# Side-chain changes in a minibinder against EEF1A lysine methyltransferase 2

A loop phenylalanine marks one end of this site on EEF1A lysine methyltransferase 2, a protein from jawed vertebrates. Both helices of a 68-residue minibinder rest against it. All structures here are computed rather than measured, as is every verdict on whether a change strengthens, weakens or preserves binding.

Target sequence: MLHMRENCKLFKTLEMPGKSALVLHRFGEESMVRIIRWLEKHEVPLDSSVLDIGTGNGVLLVELAKSGYVNLTGIDYSPSAIQLSEKVREKEGMSNIKLKVEDFLAPSAELSGFDICIDKGTFDAISLNPDDAAGKRRQYVRSLCRVLKPQGFFLITSCNWTKEELLDEFREGFEILEELPTPKFCFGGRIGNSVTALVFQRKKTRPSILDKLD

Starting binder: GMTMKETAEEIEALEEAREIVKAAKYAAQDEGADDGVIKAYRRILYVIWHRIMSLENLYVYLELEENN

Predicted structure:
């Protein structure tokens, strides 16, 4: 059968009425915990500038704020996603989370200078345009190099891409620092990963190929 | 509209469907399926992902309304 660990957590949560907020957080909880744990393990300063690319409902930013991070920014292409994130921010009393409607493929000039960039699912979404998926992926890498400081960290979680595919996509401008443990699944005697979670570090200098593409 | 319970149940079903489709894609890759087949699997996975994300956001919205 399918992947047992993530399904077991989901099934258990759904069987406990009165825990509905926990059910939603548990749908994305393992990925959020993985990110937060990495930041803690590496003693990332609490005043580091953090960008959540495609923040969606803003819950990751709230959890980071609860952990003590004070320089948080979330962006999303969707105005309705930012509106939802603003409501979540208000409910949690988090005045220090900056939220903006932005297209990461064409970010405003002010979106720059981040120590940490986090992507949970946005690269997956951007890369599926059948007419220009390769062009959009290259544009994503260019935007990331522009907004993330040299030697800054990029944390990506993908449901669609293998480690090898992500290494190829970010070969220009980035070095793999760490592959984070993710649940395994078993189907028909085969073992795979349900998600891929990688940490890249941006190289000190912009690759010459990206300079020529400007 | 959908209740919070119905939303959570649909997410669970879609996560199960996602894992089945991922396994089928890996099997097709191991058997040397052409790029068109692999691209079709990725498109299906994108549709599933997009629906899950929309439902997760709906769930958060419904929770805010319930607790207001």
């Amino acid at each position: 059968m399918l992947h047992m660990r993530e399904n077991c957590k989901l099934f258990k949560t759904l069987e406990m009425p009165g825990k509905s907020a926990l059910v939603l957080h548990r749908f994305g909880e393992e990925s959020m915990v993985r990110i937060i744990r990495w930041l803690e393990k590496h003693e990332v300063p609490l005043d580091s500038s953090v960008l959540d690319i495609g923040t969606g409902n803003g819950v990751l930013l709230v959890e980071l704020a609860k952990s003590g991070y004070v320089n948080l920014t979330g962006i999303d292409y969707s105005p309705s996603a930012i509106q939802l994130s603003e409501k979540v921010r208000e409910k949690e009393g988090m005045s220090n989370i900056k939220l903006k409607v932005e297209d990461f493929l064409a970010p405003s000039a002010e979106l720059s200078g981040f120590d940490i960039c986090i992507d949970k699912g946005t690269f997956d979404a951007i890369s599926l345009n059948p007419d220009d998926a390769a062009g959009k992926r290259r544009q994503y890498v260019r935007s990331l190099c522009r907004v993330l400081k040299p030697q800054g960290f990029f944390l990506i979680t993908s449901c669609n891409w293998t480690k090898e595919e992500l290494l190829d996509e970010f070969r220009e401008g980035f070095e793999i620092l760490e592959e984070l443990p993710t649940p395994k699944f078993c189907f028909g005697g085969r073992i795979g990963n349900s998600v891929t979670a990688l940490v890249f570090q941006r190289k000190k200098t912009r690759p010459s190929i990206l300079d020529k593409l400007d | 509209g959908m209740t919070m319970k119905e939303t959570a149940e649909e997410i669970e079903a879609l996560e199960e469907a996602r894992e089945i489709v991922k396994a089928a894609k890996y099997a097709a890759q191991d058997e040397g399926a052409d790029d068109g087949v692999i691209k079709a699997y990725r498109r299906i996975l994108y549709v599933i992902w997009h629906r899950i994300m929309s439902l997760e956001n709906l769930y958060v919205y419904l929770e805010l309304e319930e607790n207001n």

Each candidate is built on, and compared with, the best design so far, called the parent sequence.

Candidate 1. Y61E+L64V is predicted to be neutral for binding. On binder helix 2, Tyr61 only grazes target Leu84 and Lys87, whereas glutamate packs against the first and forms a salt bridge with the second. Binder Val64 keeps target Lys91 but trades Lys87 for Val88. The rearranged contacts bring no net gain, and the parent sequence stays.

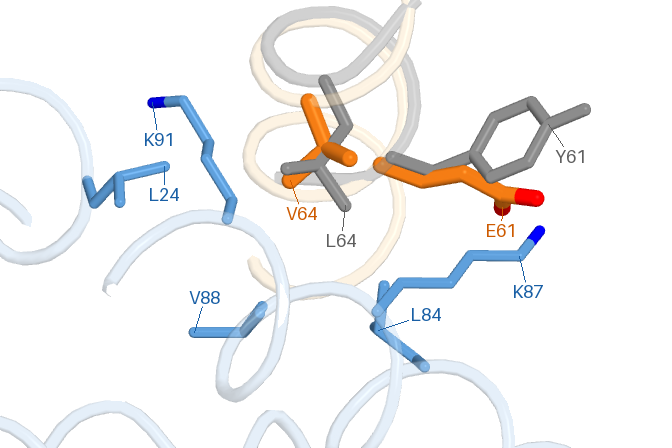
Y61E+L64V, with old side chains gray, new ones orange, and target residues including Leu84, Lys87, Val88 and Lys91 blue. In every panel, a dashed line is a polar contact in that particular model; the text follows the consensus of the predictions, so the two can differ.

Candidate 2. E15K+R51K: no change in predicted binding. Neither binder position, on helices 1 and 2 respectively, holds a steady target contact before or after. That may explain the indifference, although the pose does shift. Neither change is kept.

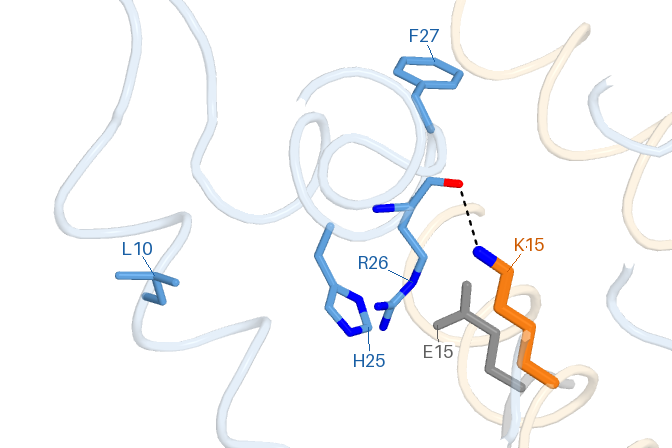
E15K, with target His25, Arg26 and Phe27.

Candidate 3. R43L seems not to matter for modelled binding. On binder helix 2, Arg43 brushes target Leu128 and Pro130, and leucine settles against Pro130. The pose shifts and binder Lys22 exchanges some contacts, with no overall benefit. The change is dropped.

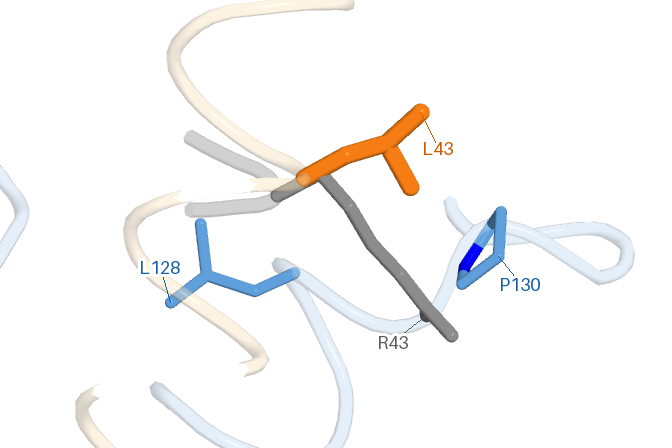
R43L, with target Leu128 and Pro130.

Candidate 4. In silico, R42L should greatly raise affinity for the target. On binder helix 2, Arg42 forms a salt bridge with target Glu165; leucine gives that up and lies against target Trp161. The binder shifts, bringing its Lys22 against target Cys159 and Asn160 while losing some packing elsewhere. A compact hydrophobic side chain probably suits this patch better than a long charged one. This becomes the parent sequence.

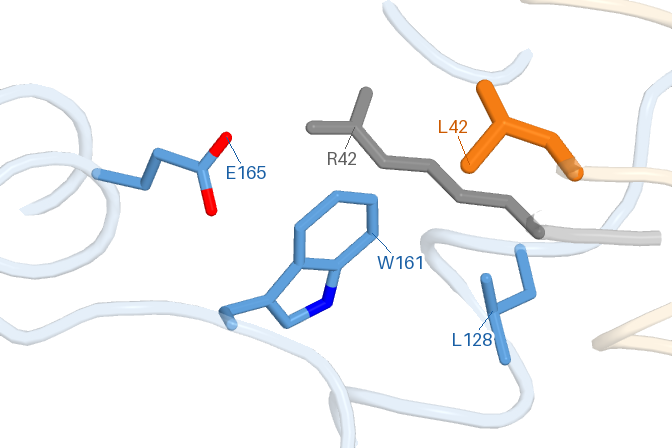
R42L, with target Leu128, Trp161 and Glu165.

Candidate 5. R43S+N68S is computed to be neutral for binding. Serine at binder position 43 skims target Pro130 just as arginine does, and the binder's last residue finds no lasting partner in either form. Both positions appear peripheral, and the parent sequence stands.

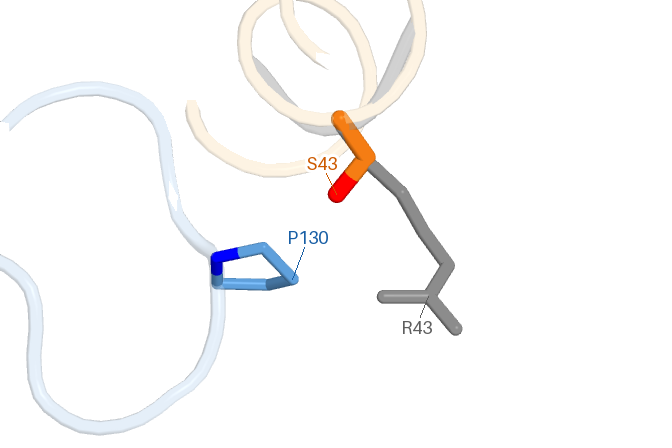
R43S, with target Pro130.

Candidate 6. R43S+W49H: a much better binder, by prediction. On binder helix 2, Trp49 hydrogen-bonds to the backbone of target Gly121 and touches Ala125. Histidine keeps both interactions and also packs against target Gly121, Asp124 and Leu128, while neighbouring binder His50 gains a hydrogen bond to the Ala125 backbone. The smaller ring may let the helix seat more closely. Binder Ser43 still only skims target Pro130 and showed no benefit in candidate 5, so W49H is the likelier cause, though it is not tested alone. Both changes are carried forward.

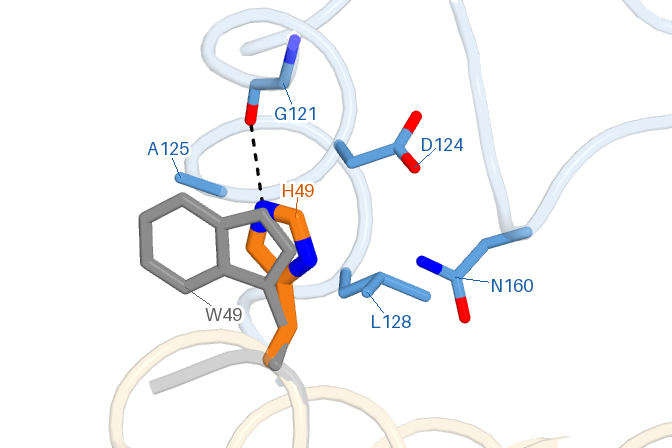
W49H, with target Gly121, Asp124, Ala125 and Leu128.

Candidate 7. S43N+L64P seems to hurt predicted binding severely. Binder Asn43 meets target Pro130 more fully than serine does, but Pro64 loses all of leucine's packing against target Lys87, Val88 and Lys91. Binder His50 and Asn57 also lose hydrogen bonds. Proline lacks the backbone NH that a helix uses, so a disturbed helix 2 is a plausible cause, though the two changes are not separated. Both are discarded.

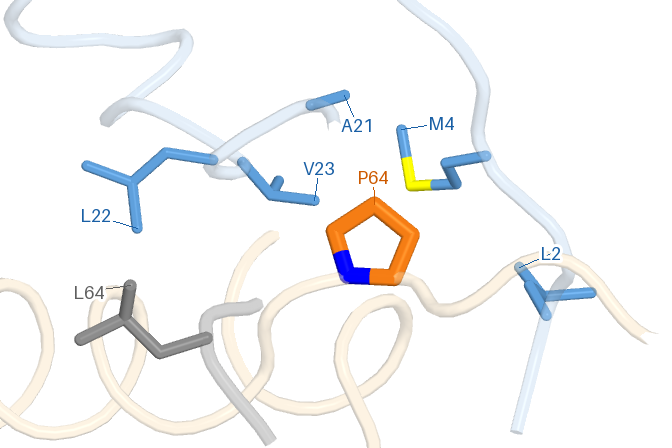
L64P, with the old binder laid onto the new pose, and target Ala21, Leu22 and Val23.

Candidate 8. In silico, L42I should not alter affinity for the target. Binder residue 42 moves its packing from target Trp161 to Leu128. This suggests that hydrophobic character matters more here than touching the tryptophan itself. The parent sequence keeps leucine.

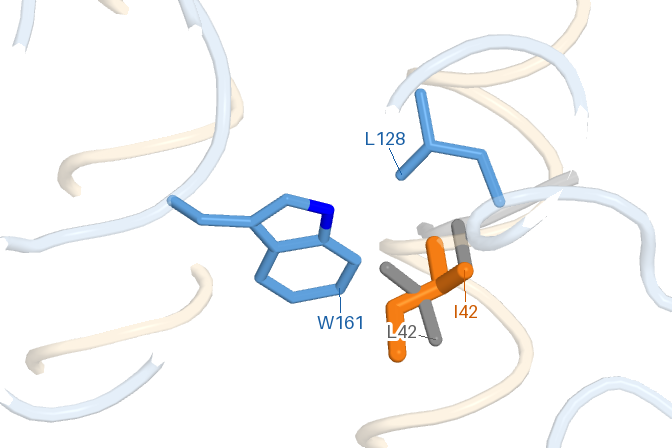
L42I, with target Leu128 and Trp161.

Candidate 9. A23F+H50R is expected to be neutral for binding. On binder helix 1, Phe23 retains alanine's contact with target Phe187 and also reaches Arg190. On helix 2, Arg50 loses histidine's hydrogen bond to target Ala125, while binder Tyr46 gains one to target Asn129. Gains and losses may cancel, and neither change is adopted.

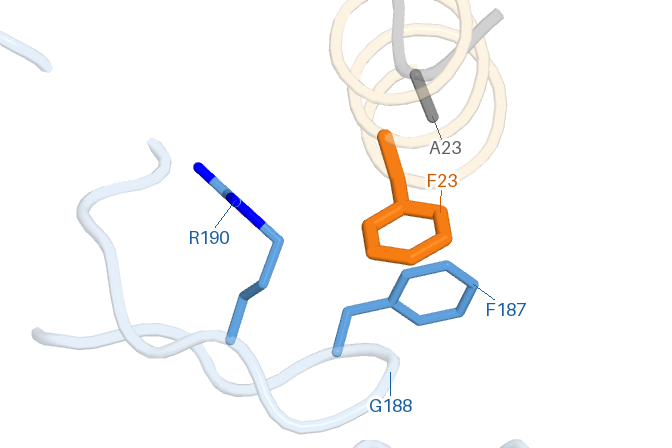
A23F, with target Phe187, Gly188 and Arg190.

Candidate 10. R18V: a worse binder in the model. Arg18, on binder helix 1, lies against target Cys159, which valine hardly reaches. The short, branched side chain probably cannot span the gap, and it is also less suited to a helix. Arginine stays.

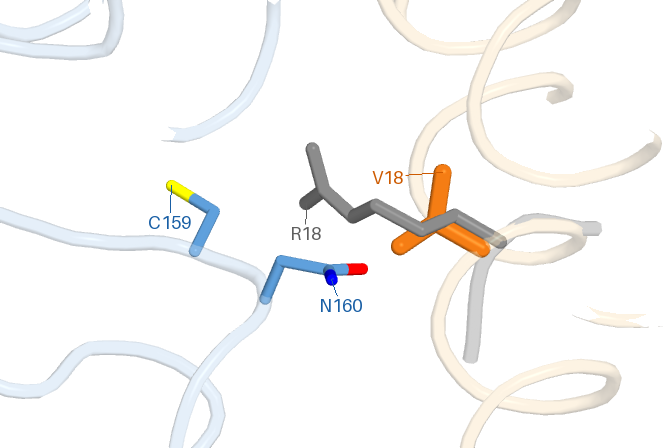
R18V, with target Cys159 and Asn160.

Candidate 11. K22A+L42E seems to hurt computed binding. Lys22, on binder helix 1, hydrogen-bonds to the backbones of target Cys159 and Ser194; alanine makes no stable contact. Binder Glu42 touches target Trp161, as leucine does, and Leu128 too, but puts a charge against these hydrophobic residues. Either change could account for the loss, and neither is kept.

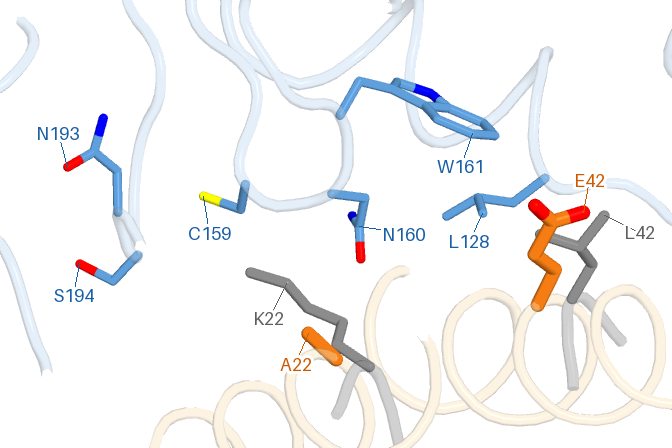
K22A+L42E, with target Leu128, Cys159, Trp161 and Ser194.

Candidate 12. In silico, L45I+N57S should sharply lower affinity for the target. On binder helix 2, Ile45 keeps leucine's contact with target Leu128 and adds Asn160. Binder Asn57 hydrogen-bonds to the side chain and backbone of the target's own Asn57 and packs against Leu84. Serine, apparently too short, loses the bonds and most of that packing. Binder Tyr26 and His49 also lose contacts, so the change at 45 may share the blame. The parent sequence is unchanged.

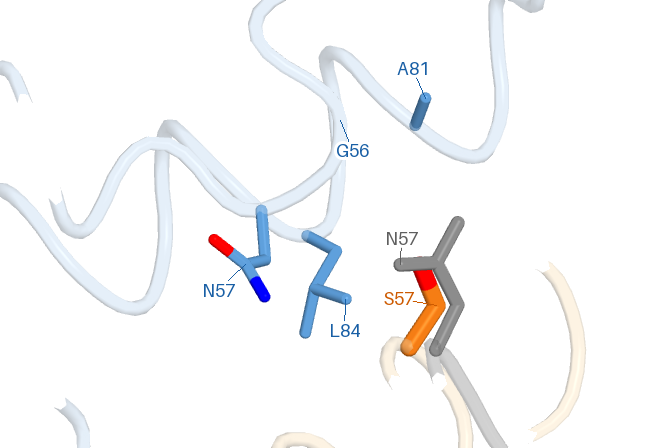
N57S, with target Gly56, Asn57 and Leu84.

Candidate 13. L45F+Y59I is predicted to be strongly unfavorable for binding. Binder Phe45 extends beyond target Leu128 to Cys159 and Asn160, while Ile59, further along helix 2, meets target Phe27 as tyrosine does. However, binder Leu42 loses target Trp161, and binder His49 loses target Leu128. The new ring may crowd its neighbours, or isoleucine may replace aromatic packing poorly. Both changes are dropped.

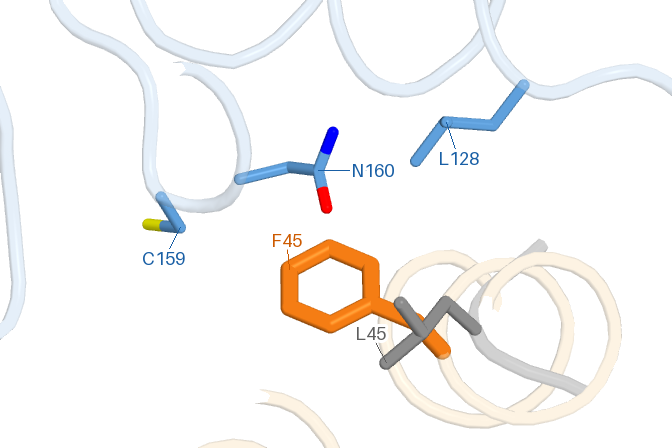
L45F, with target Leu128, Cys159 and Asn160.

Candidate 14. A8L+N68D: no change in expected binding. Leucine at position 8 of binder helix 1 rests on target Phe27, as alanine does, and binder residue 68 remains free. Helix 2 picks up contacts around target Leu24, His25 and Phe27, to no evident advantage. The parent sequence stays.

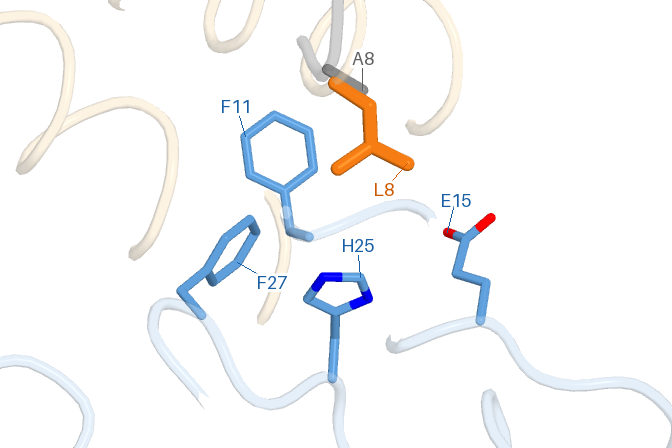
A8L, with target Phe11, His25 and Phe27.

Candidate 15. V60I seems not to matter for predicted binding. On binder helix 2, the slightly larger side chain keeps target Asn57 and exchanges Val59 for His25. This looks like an even trade, and valine is retained.

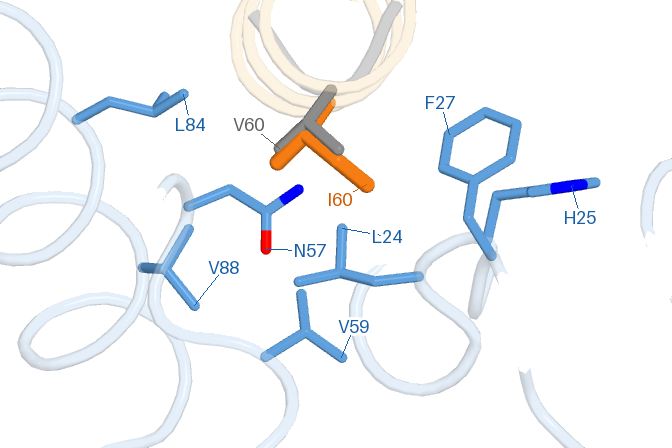
V60I, with target His25, Asn57 and Val59.

Candidate 16. In silico, A8N+V60H should lower affinity by a large margin. Binder Asn8 loses alanine's contact with target Phe27, and binder Ile11 comes off that ring too. Binder His60 keeps valine's partners, target Asn57 and Val59, but binder His50 parts from target Ala125. Polar side chains may fit poorly at these packing positions, though their separate costs are unknown. Neither change is kept.

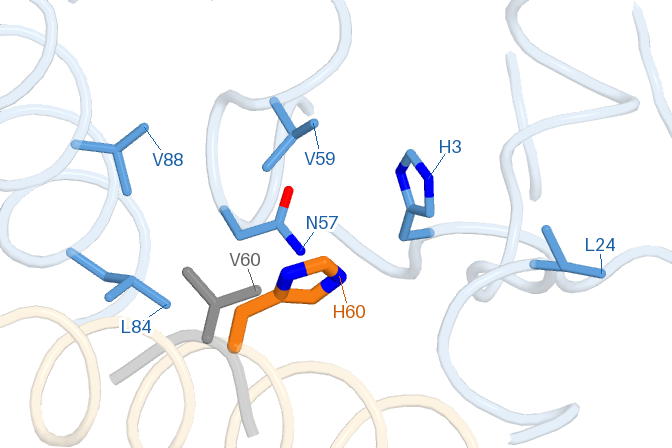
V60H, with target Leu24, Asn57 and Val59.

The best design overall is candidate 6, which carries R42L+R43S+W49H. It is predicted to bind far better than the start, and its interface is modelled with confidence.

Final sequence: GMTMKETAEEIEALEEAREIVKAAKYAAQDEGADDGVIKAYLSILYVIHHRIMSLENLYVYLELEENN

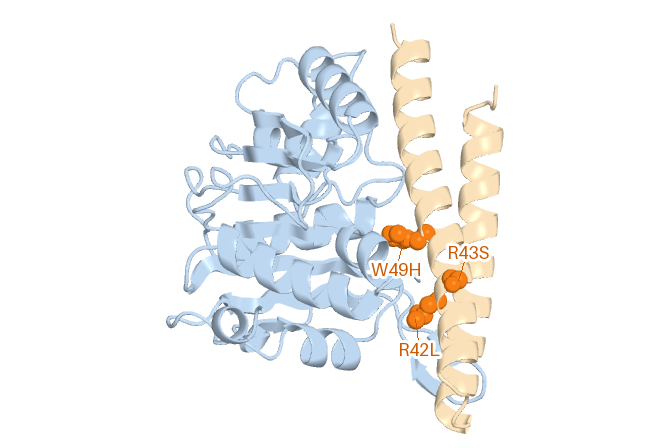
The final complex, with the target pale blue, the binder pale orange, and the side chains changed by R42L+R43S+W49H as orange spheres.

The predictions favor an aliphatic residue, leucine or isoleucine, at binder position 42, beside target Leu128 and Trp161. They also appear to favor histidine over tryptophan at binder position 49, against the target stretch from Gly121 to Leu128. Binder position 18 does better with long arginine than with valine at target Cys159. Paired changes suggest, less directly, keeping the binder's hydrogen-bonding Lys22 and Asn57, its Leu45 and Leu64, Tyr59 against target Phe27, and nonpolar side chains at 8 and 60.

Binder positions 15, 43, 51 and 68 look tolerant, and extra contacts or a salt bridge do not by themselves improve predicted binding. The predictions argue against charge at binder position 42 and, more tentatively, against an aromatic ring at 45, proline within helix 2, and shortening the side chains that reach the target's backbone.